Interviewer: The binder covers a mostly loop-built surface of an OmpA family protein from Pseudomonadota, where a proline-containing stretch adjoins an acidic patch.

The target sequence is: MSSIEAIKSELGATETARGTLVALPGDVLFDFDKADIRPSARPILAKLAQLIESEKPGSISIEGHTDSKGDESYNDRLSLARARAVRDFLKDVHQVPGDTMKATGLGEDRPTAPNANPDGSDDEQGRQQNRRVEIVLGDG

The starting 64-residue minibinder is: MTPFERLESDPAWLDQVAAQQFERLIRKIRKAGSGADRERLIRKLREAKREFGELAEIAARRQQ

Computed backbone of the complex, before any changes:
Amino acid sequence: MSSIEAIKSELGATETARGTLVALPGDVLFDFDKADIRPSARPILAKLAQLIESEKPGSISIEGHTDSKGDESYNDRLSLARARAVRDFLKDVHQVPGDTMKATGLGEDRPTAPNANPDGSDDEQGRQQNRRVEIVLGDG
Amino acid sequence: MTPFERLESDPAWLDQVAAQQFERLIRKIRKAGSGADRERLIRKLREAKREFGELAEIAARRQQ
């Protein structure tokens, strides 16, 4: 396995029609209701930067997501702030060119897991999966 | 398997996630009544249907 394949495996990277997708859990990156990058998240973001350096993508989309709890407008703002924090960290700490990166906040609008169980009760595991930042490395 | 990989490969999972999202948006549209907020929510529903439809096409190809 090449070192880049090992990095992709560790990041859980998948190939999509939009390019290489990395989904980083929000609970790994941020404290509750915060957009500041946790110090403990720096190693996984360093690996993301290493993947970016290897693939040299023409475009990078950084997309913030929340679960469905709370105010929609607040979630829109939090998700955008989180996406920007990842962008800025990659730019400032790892010198990823800022003009290749676009930060977007998608709030609660793009779930990848159910936020509620079939009986309507809270699905904490699904909500945890929805709290994430997605990074898409486009081929240009 | 990552959550996104599951959306692209598990039609029952995709249906569950999509249906829940559509139901939430429809409920919000009904509560909004009329006006700009209702129109915004209708646009969100259309976008969600487009996006989940695209995922459904990917999932169908992977079942072949």
């Amino acid at each position: 396995m090449s070192s880049i394949e090992a990095i992709k495996s560790e990041l859980g990277a998948t190939e999509t029609a939009r390019g290489t997708l990395v989904a980083l859990p929000g609970d790994v990156l941020f404290d509750f209701d915060k957009a500041d990058i946790r110090p403990s998240a720096r190693p996984i973001l360093a690996k993301l930067a290493q993947l970016i350096e290897s693939e040299k993508p023409g475009s990078i989309s950084i997309e913030g997501h929340t679960d469905s709890k709370g105010d929609e407008s607040y979630n829109d703002r939090l998700s955008l702030a989180r996406a920007r924090a990842v962008r800025d960290f990659l730019k400032d700490v790892h010198q990823v060119p800022g003009d290749t990166m676009k930060a977007t906040g998608l709030g609660e609008d793009r779930p990848t897991a159910p936020n509620a169980n079939p009986d309507g009760s809270d699905d904490e595991q699904g909500r945890q999966q929805n709290r994430r930042v997605e990074i898409v490395l486009g081929d240009g | 398997m990552t959550p996104f990989e599951r959306l692209e490969s598990d039609p029952a999972w995709l249906d569950q996630v999509a249906a829940q999202q559509f139901e939430r948006l429809i409920r919000k549209i009904r509560k909004a009544g009329s006006g700009a907020d209702r129109e915004r929510l209708i646009r969100k529903l259309r976008e969600a249907k487009r996006e989940f439809g695209e995922l459904a096409e990917i999932a169908a190809r992977r079942q072949q």

How do they meet?

Designer: Binder helix 2 follows the target's E108–A116 loop. Helix 1 reaches target T14, T16, L21 and T112, while helix 3 pairs charges with target E72, D109 and R110. All structures and binding effects here are computed, not measured, and may be mistaken.

Interviewer: The first trial is F52->Y in helix 3, where the phenylalanine grazes target P111. What happens?

Designer: The calculation favors it, and it is carried forward. Y52 hydrogen-bonds to the P111 backbone, so the added hydroxyl probably turns a marginal contact into a specific one.

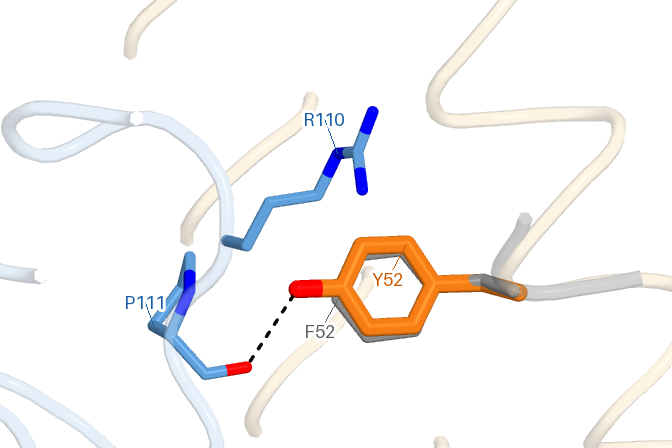
F52->Y beside target R110 and P111, with the old side chain gray, the new one orange and target residues blue. Throughout, dashed lines are the polar contacts of just the one model drawn; the text counts only contacts that most of the models share.

Interviewer: What about W13->L + Q16->A in helix 2? Both originals rest on target P114, and W13 also touches A113 and hydrogen-bonds to the T112 backbone.

Designer: The pair is expected to reduce affinity greatly against the best design so far, and is dropped. L13 keeps only P114, and A16 has no lasting contact. Losing the backbone bond may matter, but the edits aren't separated.

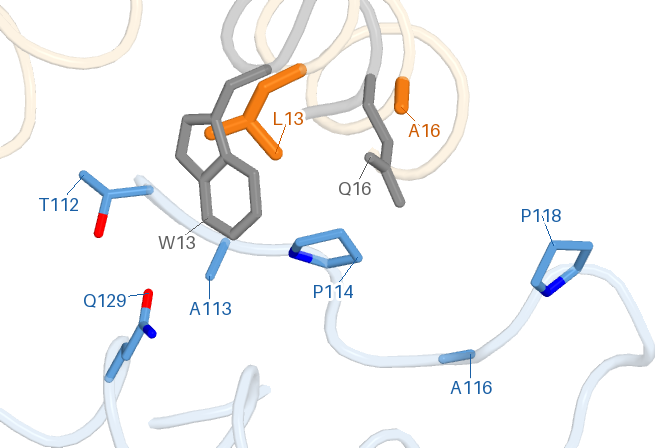
W13->L + Q16->A with target T112, A113 and P114.

Interviewer: And V17->Q + Y52->H? V17, in helix 2, nestles against target P111 through P114, while Y52 bonds to P111.

Designer: This is strongly disfavored by the calculation. No reliable binding arrangement emerges, so new contacts are unknown. Glutamine may be too long and polar for the valine's seat.

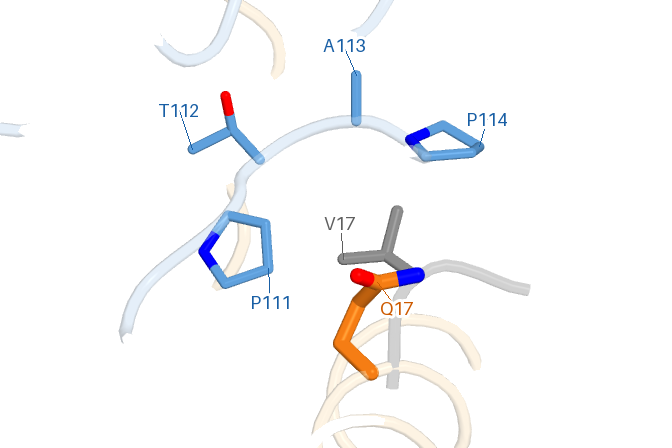
V17->Q with target P111 through P114.

Interviewer: How does V17->E + Y52->N fare, replacing those same loop contacts?

Designer: Predicted affinity falls sharply, again without a trustworthy placement. Burying a charge against the loop could be costly, though the tyrosine is gone too. V17 and Y52 stay.

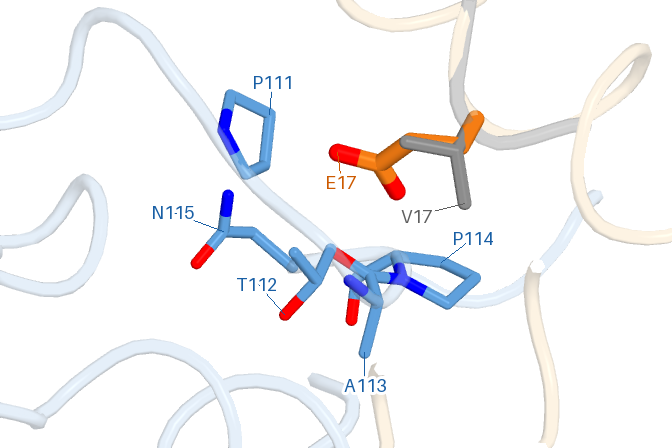
V17->E, laid onto the earlier design's pose, with target P111 through N115.

Interviewer: Take F4->Q + W13->Y. F4, in helix 1, lies against target T16 and L21, and W13 holds target T112 through P114.

Designer: These are expected to enhance affinity, and both are kept. Q4 retains L21. Y13 preserves the T112 backbone bond and contacts T112 and P114, and binder P3 now reaches T112. A smaller ring that still donates a hydrogen bond may fit better, but either edit could be responsible.

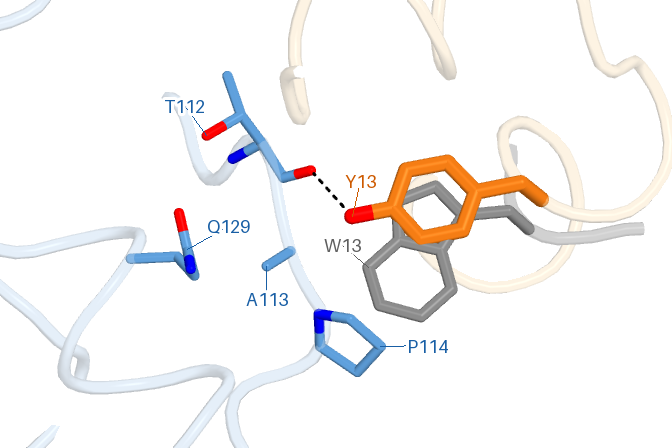
W13->Y with target T112, A113, P114 and Q129.

Interviewer: What of Q4->Y + Y52->F, where Q4 touches target L21 and Y52 bonds to target P111?

Designer: The calculation disfavors it. Y4 adds contacts with target T112 and E134, including a hydrogen bond to E134, but F52 only brushes P111. Given the first trial, the missing hydroxyl plausibly outweighs those additions.

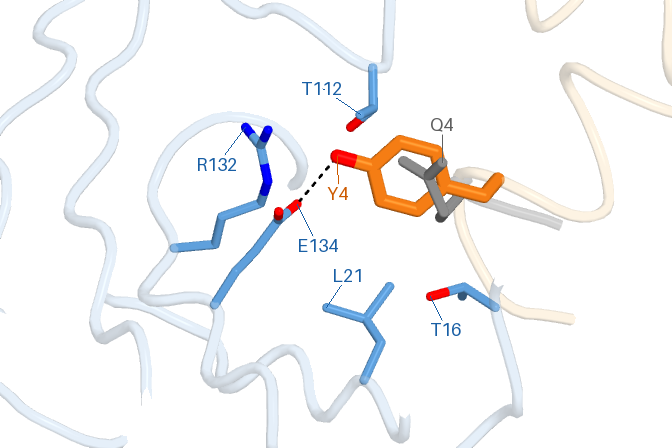
Q4->Y with target L21, T112 and E134.

Interviewer: How does L7->F + V17->G turn out? L7, in helix 1, rests on target T112, and V17 sits against target P111 through P114.

Designer: The calculation disfavors it by a wide margin, so both originals remain. The binder cannot be placed with confidence, leaving its contacts unknown. Glycine removes the valine's side chain and may weaken helix 2, while the bulkier phenylalanine could crowd T112.

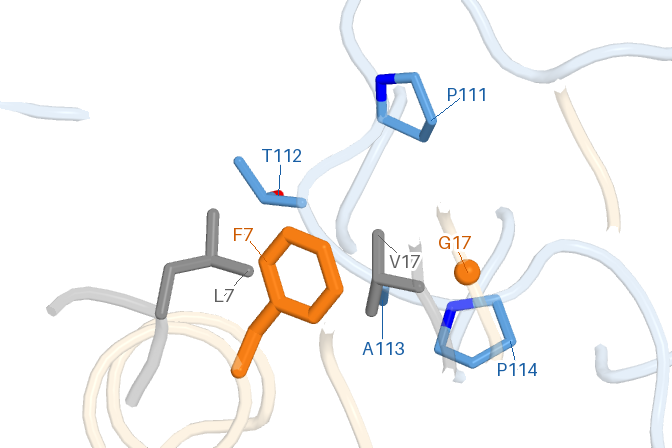
L7->F + V17->G with target P111 through P114.

Interviewer: In helix 3, R40 forms a salt bridge with target E72, and E51 with target R110. What does R40->Q + E51->Q do?

Designer: It is expected to reduce affinity. Q40 has no stable partner, while Q51 still lies against R110 and hydrogen-bonds to it. Either lost charge pair might explain the decline.

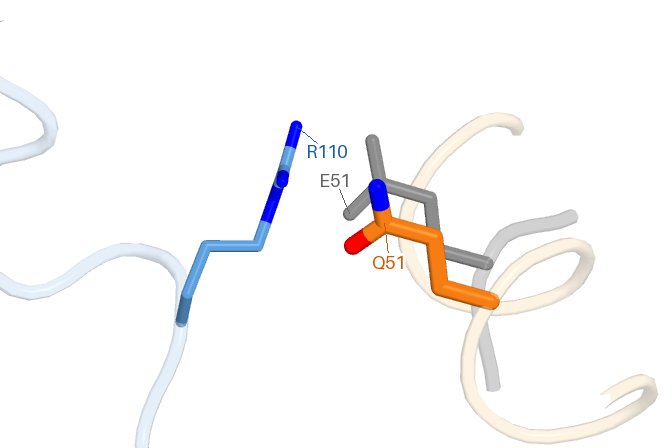
E51->Q, from the paired edit, with target R110.

Interviewer: And E51->Q alone, at that R110 salt bridge?

Designer: Predicted affinity is essentially unchanged, so E51 stays. Q51 again touches and hydrogen-bonds to R110, apparently an adequate substitute. That points to R40->Q as the previous trial's liability.

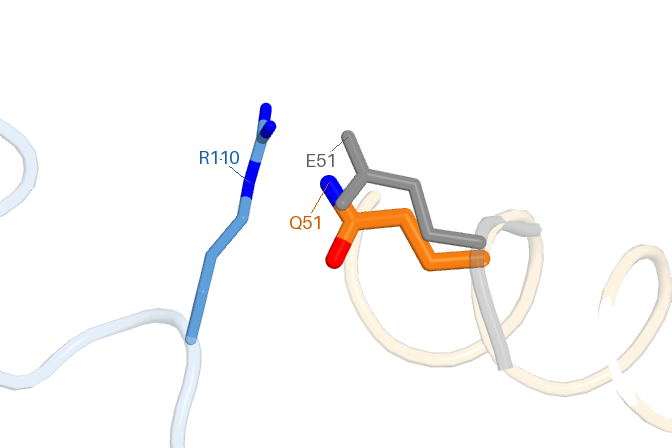
E51->Q on its own, with target R110.

Interviewer: Consider E8->K + Q20->Y. E8, in helix 1, touches target T16. Q20, in helix 2, contacts target P114 and A116 and bonds to the N115 and A116 backbone.

Designer: The combination is disfavored by the calculation. K8 scarcely reaches T16, and binder E5 loses target T14. Y20 lies against N115 and A116 but hydrogen-bonds to target S68 instead. Gains elsewhere, including a bond from binder Q4 to target E134, seem not to repay the lost backbone bonds and helix 1 contacts.

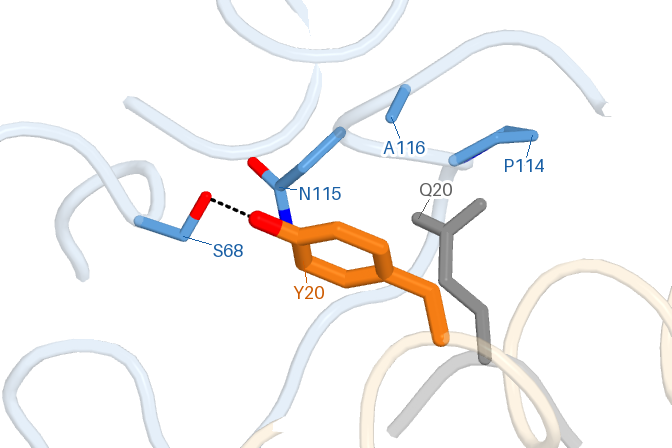
Q20->Y with target S68, P114, N115 and A116.

Interviewer: What about R24->S? This helix 2 arginine touches target S68 and pairs with target E108.

Designer: The calculation has no real preference, and R24 remains. S24 hardly meets E108, and binder Y52 loses its backbone bond. Binder L25 and K28 pick up target D109, which may compensate.

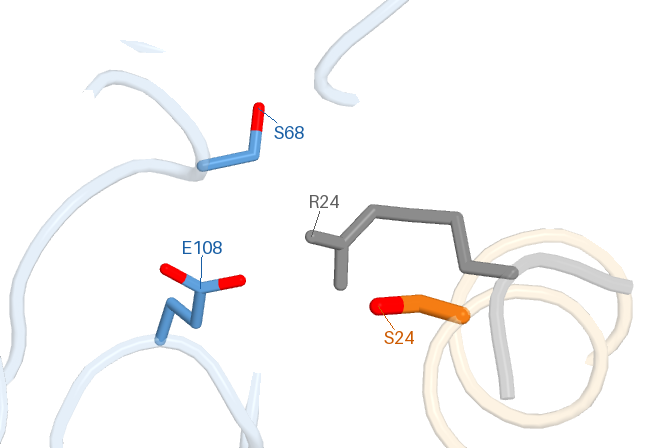
R24->S with target S68 and E108.

Interviewer: And Q21->K + R40->N? Q21, in helix 2, bonds to the target's D109 backbone and touches P111, while R40 pairs with target E72.

Designer: A large loss of affinity is expected. K21 keeps the glutamine's contacts, but N40 lets go of E72 and binder Y52 loses its bond. Those losses may contribute, though neither edit can be blamed alone.

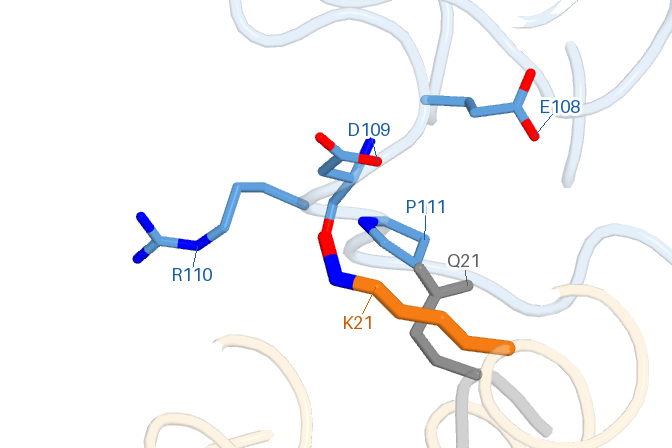
Q21->K with target E108 through P111.

Interviewer: How about Y13->I + R40->K, where Y13 holds target T112 and P114, and R40 has that E72 bridge?

Designer: The calculation heavily disfavors it. I13 touches only P114, and K40 finds no steady partner despite its charge. Binder P3, Q4 and V17 each lose a contact. As with leucine, position 13 can no longer hydrogen-bond to T112, which may loosen its neighbors.

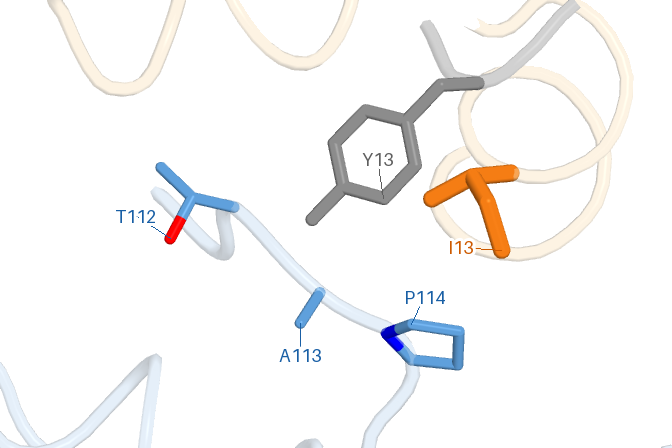
Y13->I with target T112, A113 and P114.

Interviewer: In helix 3, E47 skims target R110 and E51 bridges to it. What comes of E47->D + E51->Y?

Designer: It is favored by the calculation and becomes the best design so far. D47 makes no lasting contact, and Y51 lies against R110 without a salt bridge. An aromatic ring can suit arginine's flat guanidinium group, although D47 may also contribute.

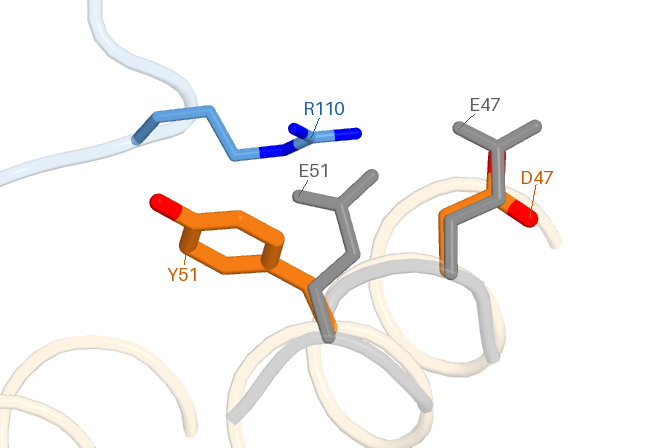
E47->D + E51->Y with target R110.

Interviewer: What of A19->S + L41->N? A19, in helix 2, has no regular target contact, and L41, in helix 3, just brushes target E72.

Designer: Expected affinity stays about level, and neither is adopted. The new residues are similarly peripheral. Binder R40 loses its E72 bridge, so that bridge alone may not explain the earlier results at position 40.

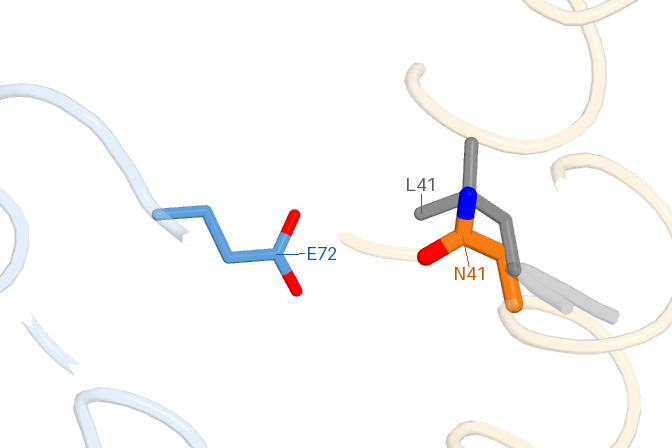
L41->N with target E72.

Interviewer: And E8->A + I58->N, where E8 touches target T16 and I58, in helix 3, touches target A17?

Designer: The prediction hardly moves, so the originals stay. Both contacts fade, while binder Q4 bonds to target E134 and binder R24 to the target's S68 backbone. These edge contacts appear replaceable.

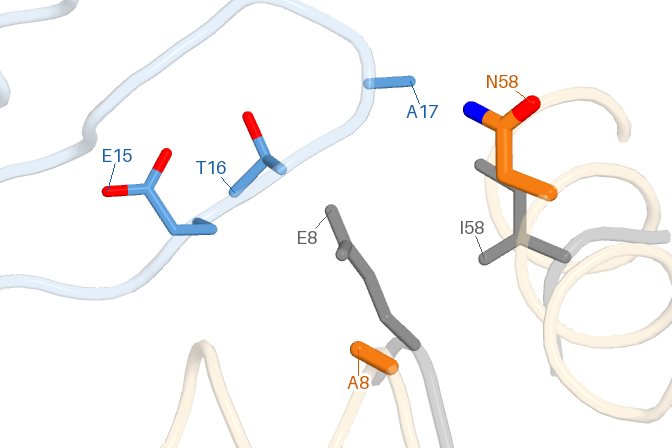
E8->A + I58->N with target E15, T16 and A17.

Interviewer: What happens with Y13->W + K28->H? Y13 holds target T112 and P114, and K28, in helix 2, pairs with target E108.

Designer: This is expected to reduce affinity substantially, and is not kept. W13 retains the T112 bond but loses P114, and H28 touches target E72 instead of E108. The binder shifts, forming new salt bridges but losing contacts at its P3 and Q4. The larger ring, the lost charge or both could be responsible.

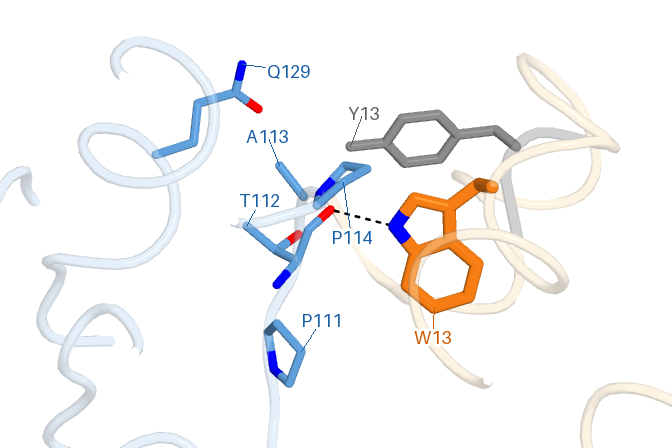
Y13->W with target P111 through P114 and Q129.

Interviewer: Which design comes out best overall?

Designer: The one carrying F4->Q + W13->Y + E47->D + E51->Y + F52->Y. The calculation strongly favors it over the start, and its interface is confidently predicted.

Its sequence is: MTPQERLESDPAYLDQVAAQQFERLIRKIRKAGSGADRERLIRKLRDAKRYYGELAEIAARRQQ

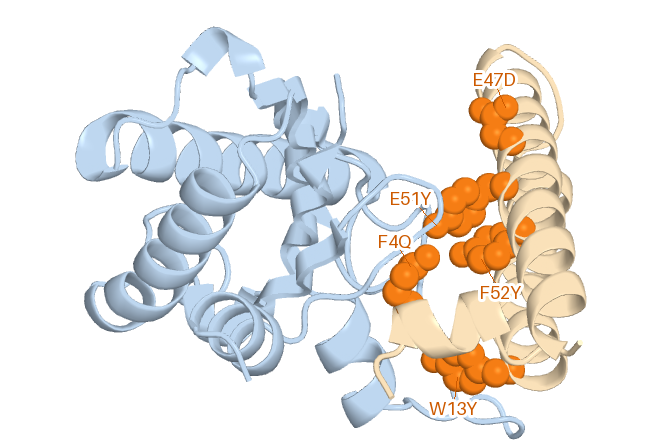
The final complex, with the target pale blue, the binder pale orange and side chains that differ from the start as orange spheres.

Interviewer: So what does this target want from a binder?

Designer: The predictions favor a close fit around the target's D109–A116 loop, with hydrogen bonds to its backbone. On the binder, that means compact, nonpolar V17, tyrosines at 13 and 52, and glutamines at 20 and 21. They also favor keeping R40, with K28 and the untested K44 facing the acidic patch, while R24 is more negotiable. Position 51 needs no negative charge opposite target R110, and tyrosine suits it.

They argue against polar residues or glycine at 17, aliphatic residues at 13, and removing the hydroxyl at 52. Most of that evidence comes from paired edits, so the individual preferences remain inferences.